Designing a nanobody against ribosomal protein bS20

The surface this nanobody covers is mostly helical and rich in arginine and lysine, with some hydrophobic side chains among them. It belongs to the small ribosomal subunit protein bS20 from Bdellovibrionota. Every structure and binding effect described here is computed, not measured.

Target: MANHKSSEKRAKQDIKKNLVNKTNESKMKTSVKKVRDAVTAGDKTAAGEFFKAAQAELRKLAKTGVIKLNTAARRTARLAAQVNGVK

Starting nanobody: QVQLVESGGGLVQAGGSLRLSCAASRSIFSDNIIGWYRQAPGKQRELVADIDDSGFIRYADSVKGRFTIARDNAKNTAYLQMNSLKPEDTAVYYCNAWSEDDLNFDLWGQGTQVTVSS

The two are predicted to dock like this:
């Protein structure tokens, strides 16, 4: 018996995984932009709320291997510093 | 290919000063976060300072008040002025450029040694 079913299953899983990764990456970029916009506006409360969302998206990207754990930690730390610097 | 060039490292006595430079091409330097990291023997690489294109700066607590980061966008060069140096500052210092918008953009220099003797 050839292993064609296993190869087809892997190919379909790769396609689905890539779509999920692109969606999560887009959610992360949107969340980070919202943090930066709130920081520029001087709105610490909104910046803090958007930071929680950005942190969750960065953690998800690290869990799925889209980014390295150290990359997620570094980006999270800089966003936190920007939020804490408001007022 | 590495396109970040550190310079200014060396041997200095405690209490002394050094100024590190990081030269890059405009395409690497523009719109990116430029930072200095250091790694002492047997330790993990740690942030020293970074600066973005809007001028927002971070310092590690261990260097606040002693080190100053600056960027000269006309020369595509970042500087780290290190004053009141301590033996604990002995490390290889790396320049880094990374982007908040491009998760795959993360470039490192080769590093320059800073040694602070007591």
């Amino acid at each position: 018996m050839a292993n064609h079913k296993s190869s087809e299953k892997r190919a379909k899983q790769d396609i689905k995984k890539n779509l999920v990764n692109k969606t999560n990456e887009s959610k992360m970029k949107t969340s980070v932009k919202k943090v930066r916009d709130a920081v520029t506006a001087g709105d610490k409360t909104a910046a803090g709320e958007f930071f929680k969302a950005a942190q969750a998206e960065l953690r998800k990207l690290a869990k799925t291997g889209v980014i390295k754990l150290n990359t997620a930690a570094r980006r999270t730390a800089r966003l936190a510093a920007q939020v804490n610097g408001v007022k | 290919q590495v396109q970040l060039v550190e310079s200014g490292g060396g041997l200095v006595q405690a209490g002394g000063s050094l100024r590190l430079s990081c030269a890059a091409s405009r395409s690497i330097f523009s719109d990116n976060i430029i930072g200095w990291y250091r790694q002492a023997p047997g330790k993990q690489r740690e942030l020293v300072a970074d600066i973005d294109d809007s001028g927002f700066i971070r310092y590690a607590d261990s260097v606040k008040g002693r080190f100053t980061i600056a960027r000269d966008n006309a020369k595509n060069t970042a500087y780290l002025q290190m004053n009141s140096l301590k033996p604990e500052d002995t490390a290889v210092y790396y320049c880094n450029a990374w982007s908040e918008d491009d998760l795959n953009f993360d470039l490192w220099g080769q590093g320059t040694q800073v040694t602070v003797s007591s």

Residues are numbered sequentially along each chain, without an antibody numbering scheme. Each round mutates the parent sequence, meaning the best design so far, and mutations carry forward only if they improve on it.

1. If I introduce D52H + D106E, does binding go down? Prediction: yes, it drops. In the parent, binder Asp52 in CDR2 forms a salt bridge with target Arg78, and Asp106 in CDR3 forms one with target Arg74. Histidine gives up a negative charge and glutamate lengthens the other acid. Either could matter, but the variant has no reliable modelled pose to inspect.

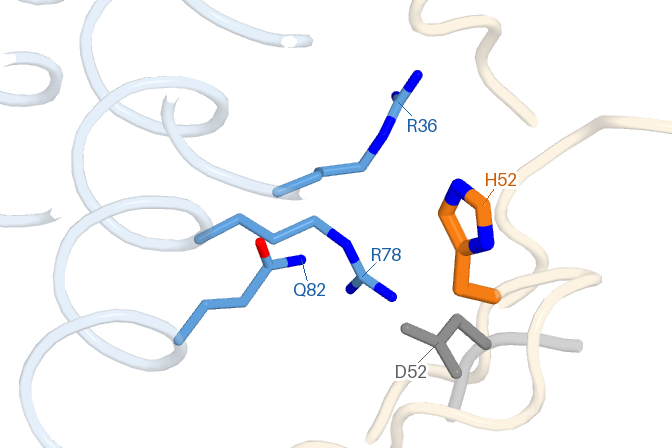
D52H near target Arg36, Arg78 and Gln82, with the old side chain gray, the new one orange and target residues blue. Here and below, any dashes link polar atoms that lie close in one sampled model; a bond that most other predictions lack is treated as absent in the text.

2. Would you expect W98Y + D101L to help the binder engage the target? Prediction: yes, it should help greatly. In CDR3, Asp101 only grazes target Lys29 and Arg75, whereas leucine packs against Lys29, Val32 and Lys33. Valine and the carbon stems of lysines plausibly suit a hydrophobic partner. Binder Trp98 lies against target Arg74, Arg75 and Arg78, while tyrosine keeps only Arg75. Binder Asp31 also gains a salt bridge to target Arg36. The mutations carry forward together.

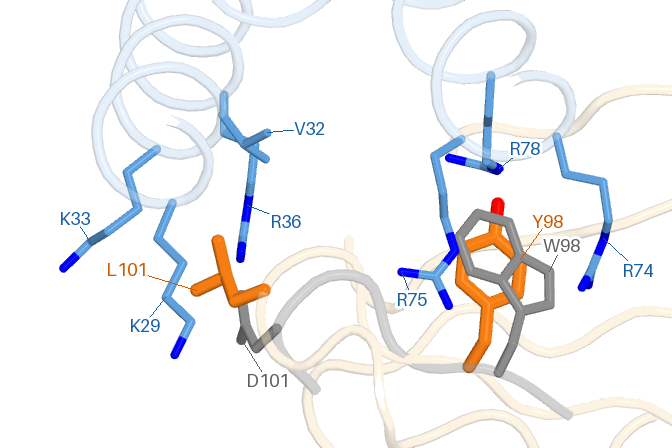
W98Y + D101L with target Lys29, Val32, Lys33, Arg74, Arg75 and Arg78.

3. Would the Y98F + D102L variant bind less well than the parent sequence? Prediction: yes, less well. The binder docks differently: residue 98, now without its hydroxyl, leaves target Arg75 for Val32, Lys33 and Arg36. Binder Asp102 brushes target Arg75, but leucine there finds no lasting partner. Both are discarded.

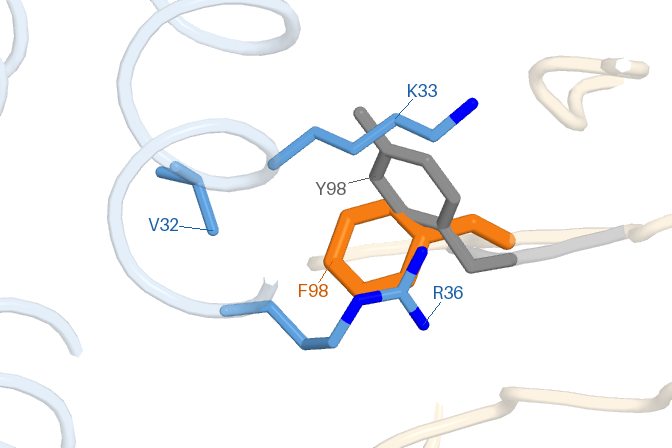
Y98F by target Val32, Lys33 and Arg36, with the old binder laid onto the new pose.

4. After F105L + D106E, does binding to the target go down? Prediction: no, it stays about level. Binder Phe105 has just a glancing contact with target Arg75, which leucine loses. Glu106 keeps the salt bridge to target Arg74 and adds Arg75, but binder Tyr37 and Asn96 lose their hydrogen bonds to Arg74. Gains and losses may cancel, and the parent stays.

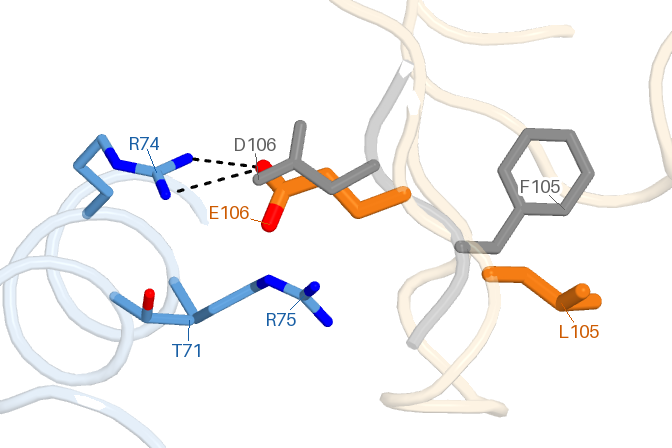
F105L + D106E with target Thr71, Arg74 and Arg75.

5. If I introduce D50G + N96A, does binding go down? Prediction: yes, it drops sharply. In the parent, CDR2 Asp50 packs and pairs its charge with target Arg78, while CDR3 Asn96 hydrogen-bonds to target Arg74. Glycine and alanine cannot supply those polar groups, which may be why no convincing pose emerges.

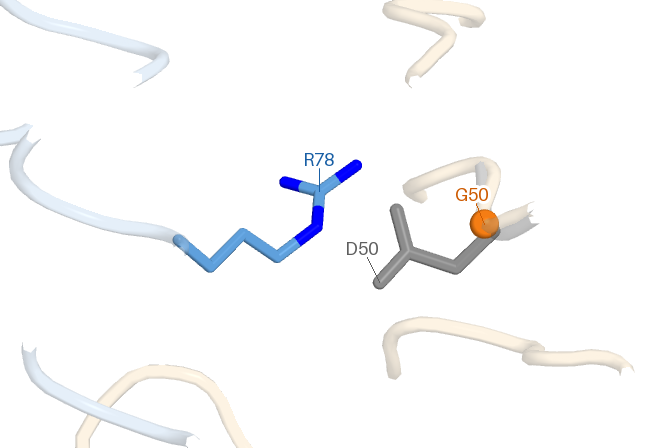
D50G beside target Arg78, with the variant laid onto the earlier design's pose.

6. Would you expect S99G + D106S to help engagement? Prediction: no, it should hinder it badly. Binder residue 99 keeps its backbone hydrogen bond to target Arg75, but neutral Ser106 loses the salt bridge to Arg74. Binder Asp31 and Leu101 also let go of target Arg36 and Lys33, respectively. The missing charge is a likely cause, though glycine may also loosen CDR3.

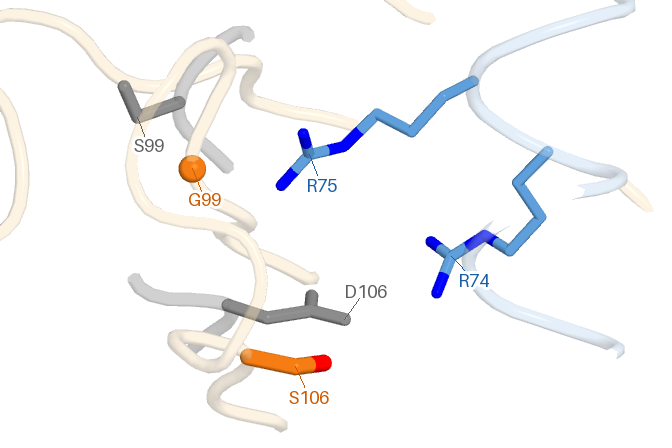
S99G + D106S with target Arg74 and Arg75.

7. Would the Y98E + F105Q variant bind less well than the parent sequence? Prediction: yes, far less well. Two CDR3 rings, one resting on target Arg75 and one grazing it, become flexible polar side chains, and the pose becomes uncertain. Adding an acid is apparently not enough, even on this basic surface.

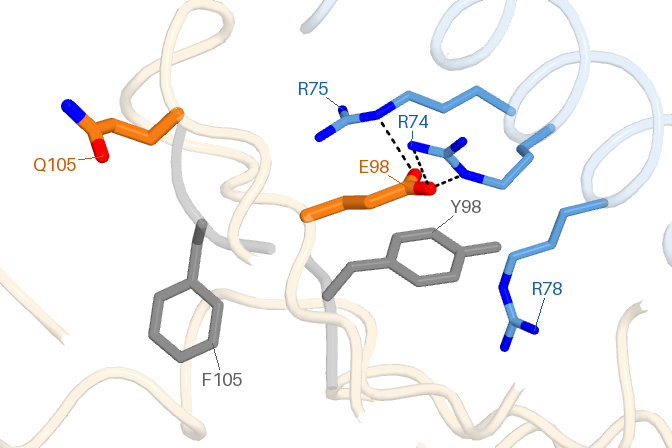
Y98E + F105Q near target Arg74, Arg75 and Arg78.

8. After I33V + L103I, does binding go down? Prediction: no, it goes up. In CDR1, the smaller valine still packs against target Arg78. In CDR3, isoleucine keeps leucine's contacts with target Met28, Ile67 and Arg75 and adds Glu25. Binder Glu100 and Leu101 now pack against target Arg36, and Glu100 hydrogen-bonds to Gln82. These small changes of shape may seat the loops better, and both carry forward.

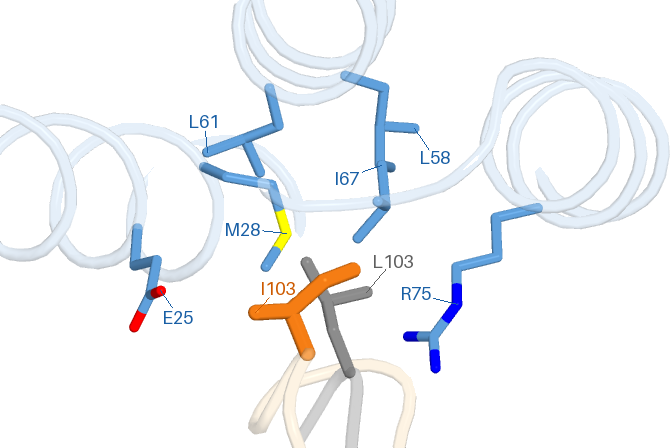
L103I among target Glu25, Met28, Ile67 and Arg75.

9. If I introduce R58V + D102W, does binding go down? Prediction: yes, steeply. Binder Arg58 in CDR2 packs against target Arg78 and Ala81, despite sharing the charge of Arg78. Valine removes that repulsion but loses Ala81. Binder Trp102 reaches target Lys29, where aspartate only skims Arg75, while Glu100 and Leu101 stop packing against target Arg36. The bulky ring may displace CDR3.

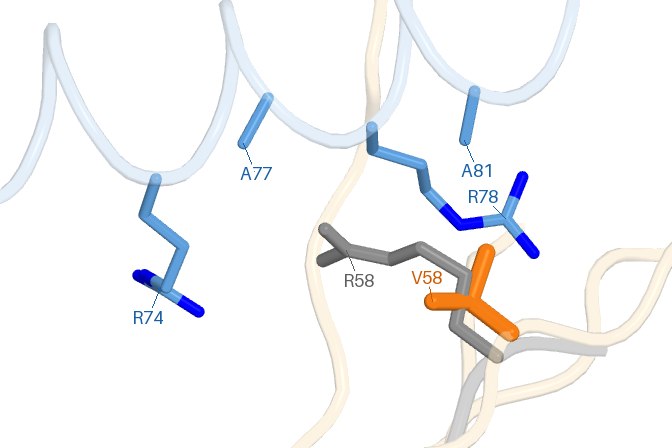
R58V with target Arg74, Arg78 and Ala81.

10. Would you expect R58V + Y98G to help engagement? Prediction: no, it should hinder it severely. Binder Val58 hardly reaches target Arg78 and Ala81, and glycine loses the tyrosine's contact with Arg75. Binder Ile103 also leaves target Arg75, and CDR3 loses its packing against Arg36. This suggests that the ring helps support the surrounding loop.

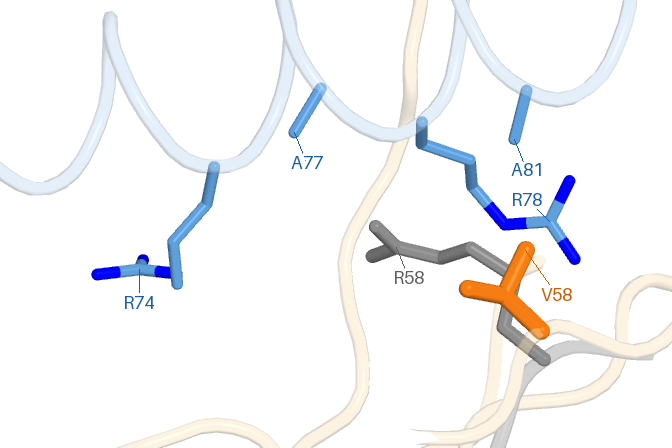
R58V near target Arg74, Ala77, Arg78 and Ala81.

11. Would the V33I + R58F variant bind less well than the parent sequence? Prediction: yes, much less well. Binder residue 33 returns to isoleucine and still lies against target Arg78, while Phe58 keeps Ala81 but loses Arg78. Binder Glu100 stops packing against target Arg36, and Asp106 loses a salt bridge that the parent makes with Arg75. The contacts do not show which mutation is responsible.

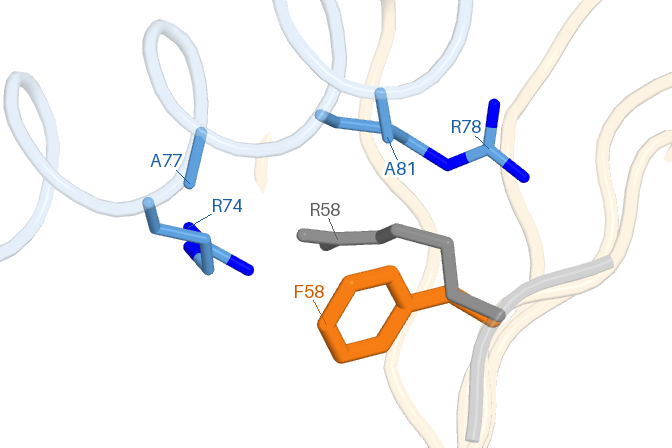
R58F with target Arg74, Arg78 and Ala81.

12. After R58N + Y98G, does binding go down? Prediction: yes, a long way. A short polar side chain replaces the binder arginine lying against target Arg78 and Ala81, and the ring on target Arg75 is again removed. No dependable pose results. Both variants with Y98G fare badly, though each also changes position 58.

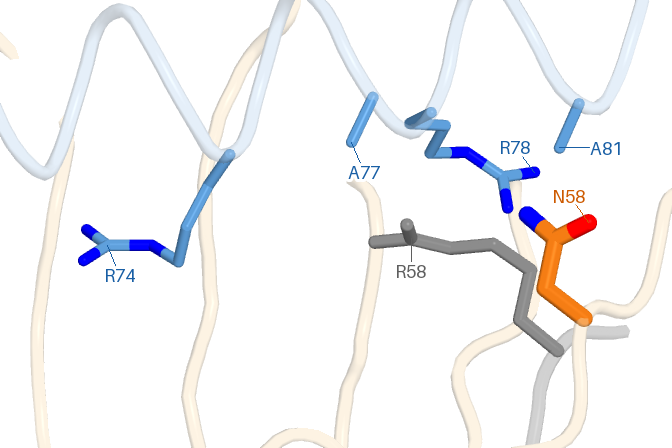
R58N near target Arg74, Arg78 and Ala81.

13. If I introduce D31Y + R58V, does binding go down? Prediction: no, it goes up, and both mutations carry forward. CDR1 residue 31 makes no lasting target contact just before or after the change. Binder Val58 only brushes target Arg78 and Ala81 but removes the like charge. Binder Asp53 gains a salt bridge to target Arg36, although Leu101 and Ile103 lose some packing. The contacts explain the gain only partly. Since R58V also appears in rounds 9 and 10, its companion mutation evidently matters.

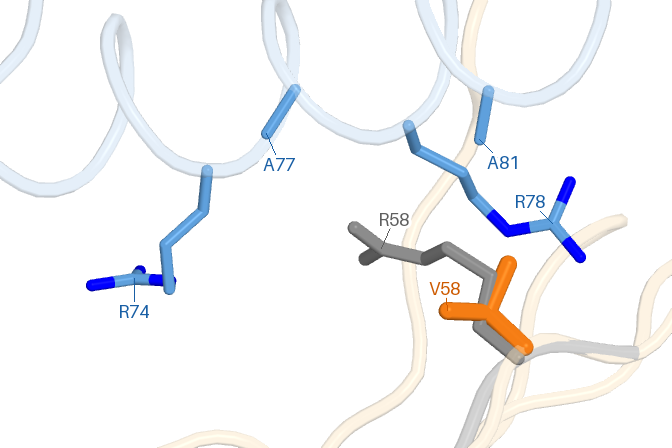
R58V beside target Arg74, Ala77, Arg78 and Ala81.

14. Would you expect D50E + L101I to help engagement? Prediction: no, it should hinder it. Binder Glu50 keeps the packing and salt bridge with target Arg78. Binder Ile101 holds target Val32 and Lys33 but loses Lys29. Isoleucine's earlier branch may fit this patch less well, or the longer acid may be strained.

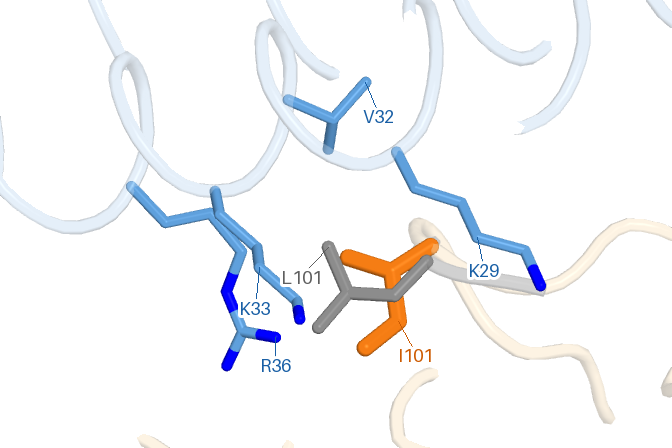
L101I with target Lys29, Val32, Lys33 and Arg36.

15. Would the N32Q + D52E variant bind less well than the parent sequence? Prediction: yes, far less well. Binder residue 32 in CDR1 loses a faint contact with target Arg36. Binder Glu52 keeps target Arg78 and adds a salt bridge to Arg36 and a hydrogen bond to Gln82. These look like gains, so the contacts do not explain the result.

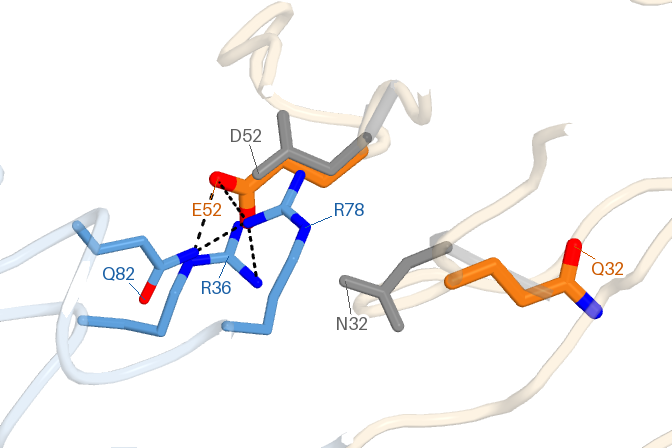
N32Q + D52E with target Arg36, Arg78 and Gln82.

16. After L101D + I103G, does binding go down? Prediction: yes, it falls heavily. Binder Asp101 only grazes target Lys29, giving up leucine's packing there and on Val32 and Lys33. Gly103 cannot replace isoleucine's packing against target Glu25 and Ile67, and binder Asp106 loses its salt bridge to Arg75. Stripping both hydrophobic side chains probably leaves CDR3 poorly anchored.

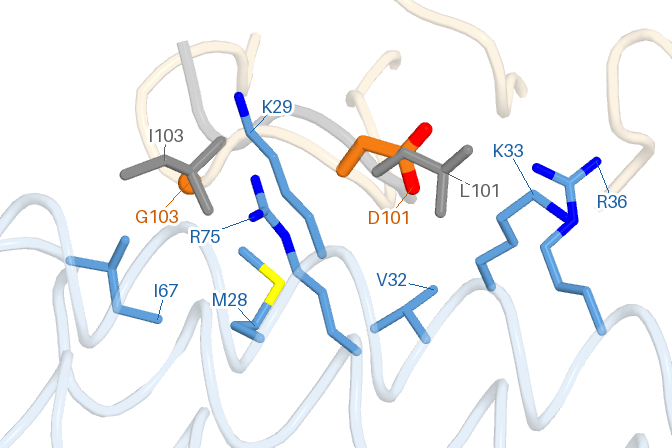
L101D + I103G with target Lys29, Val32, Lys33, Ile67 and Arg75.

The best design comes from round 13 and carries D31Y + I33V + R58V + W98Y + D101L + L103I. It is predicted to bind far better than the starting nanobody, with a confidently modelled interface.

Final nanobody: QVQLVESGGGLVQAGGSLRLSCAASRSIFSYNVIGWYRQAPGKQRELVADIDDSGFIVYADSVKGRFTIARDNAKNTAYLQMNSLKPEDTAVYYCNAYSELDINFDLWGQGTQVTVSS

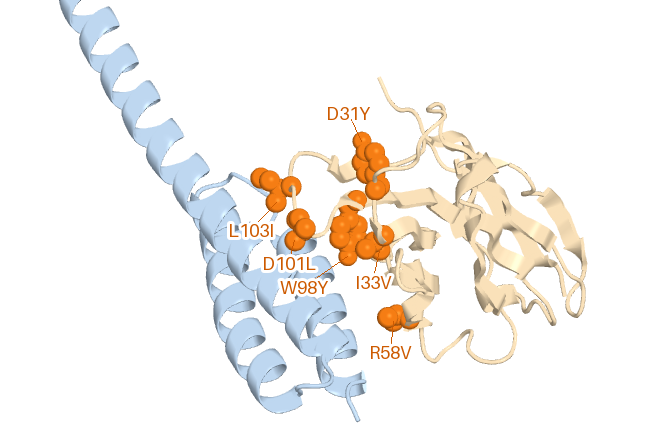
The whole final complex, with the target pale blue, the binder pale orange and side chains that differ from the start as orange spheres.

What does this target want from a binder? The predictions favor acids facing its arginines: binder Asp50 and Asp52 at target Arg78, Asp53 and Glu100 at Arg36, and an acid at binder position 106 near Arg74 and Arg75. They also favor hydrophobic packing, with binder Leu101 on target Lys29, Val32 and Lys33, Ile103 on Glu25 and Ile67, and Val33 on Arg78. Binder Tyr98 rests on target Arg75 and Tyr37 on Arg74, while the backbones of binder Phe56 and Ser99 hydrogen-bond to Arg78 and Arg75, respectively.

The predictions disfavor variants that neutralize or lengthen the acids at binder positions 50 and 52, neutralize 106, replace Tyr98 with glycine, glutamate or phenylalanine, or strip the hydrophobic side chains from 101 and 103. Mutations are tested in pairs throughout, so these preferences for single positions remain inferences.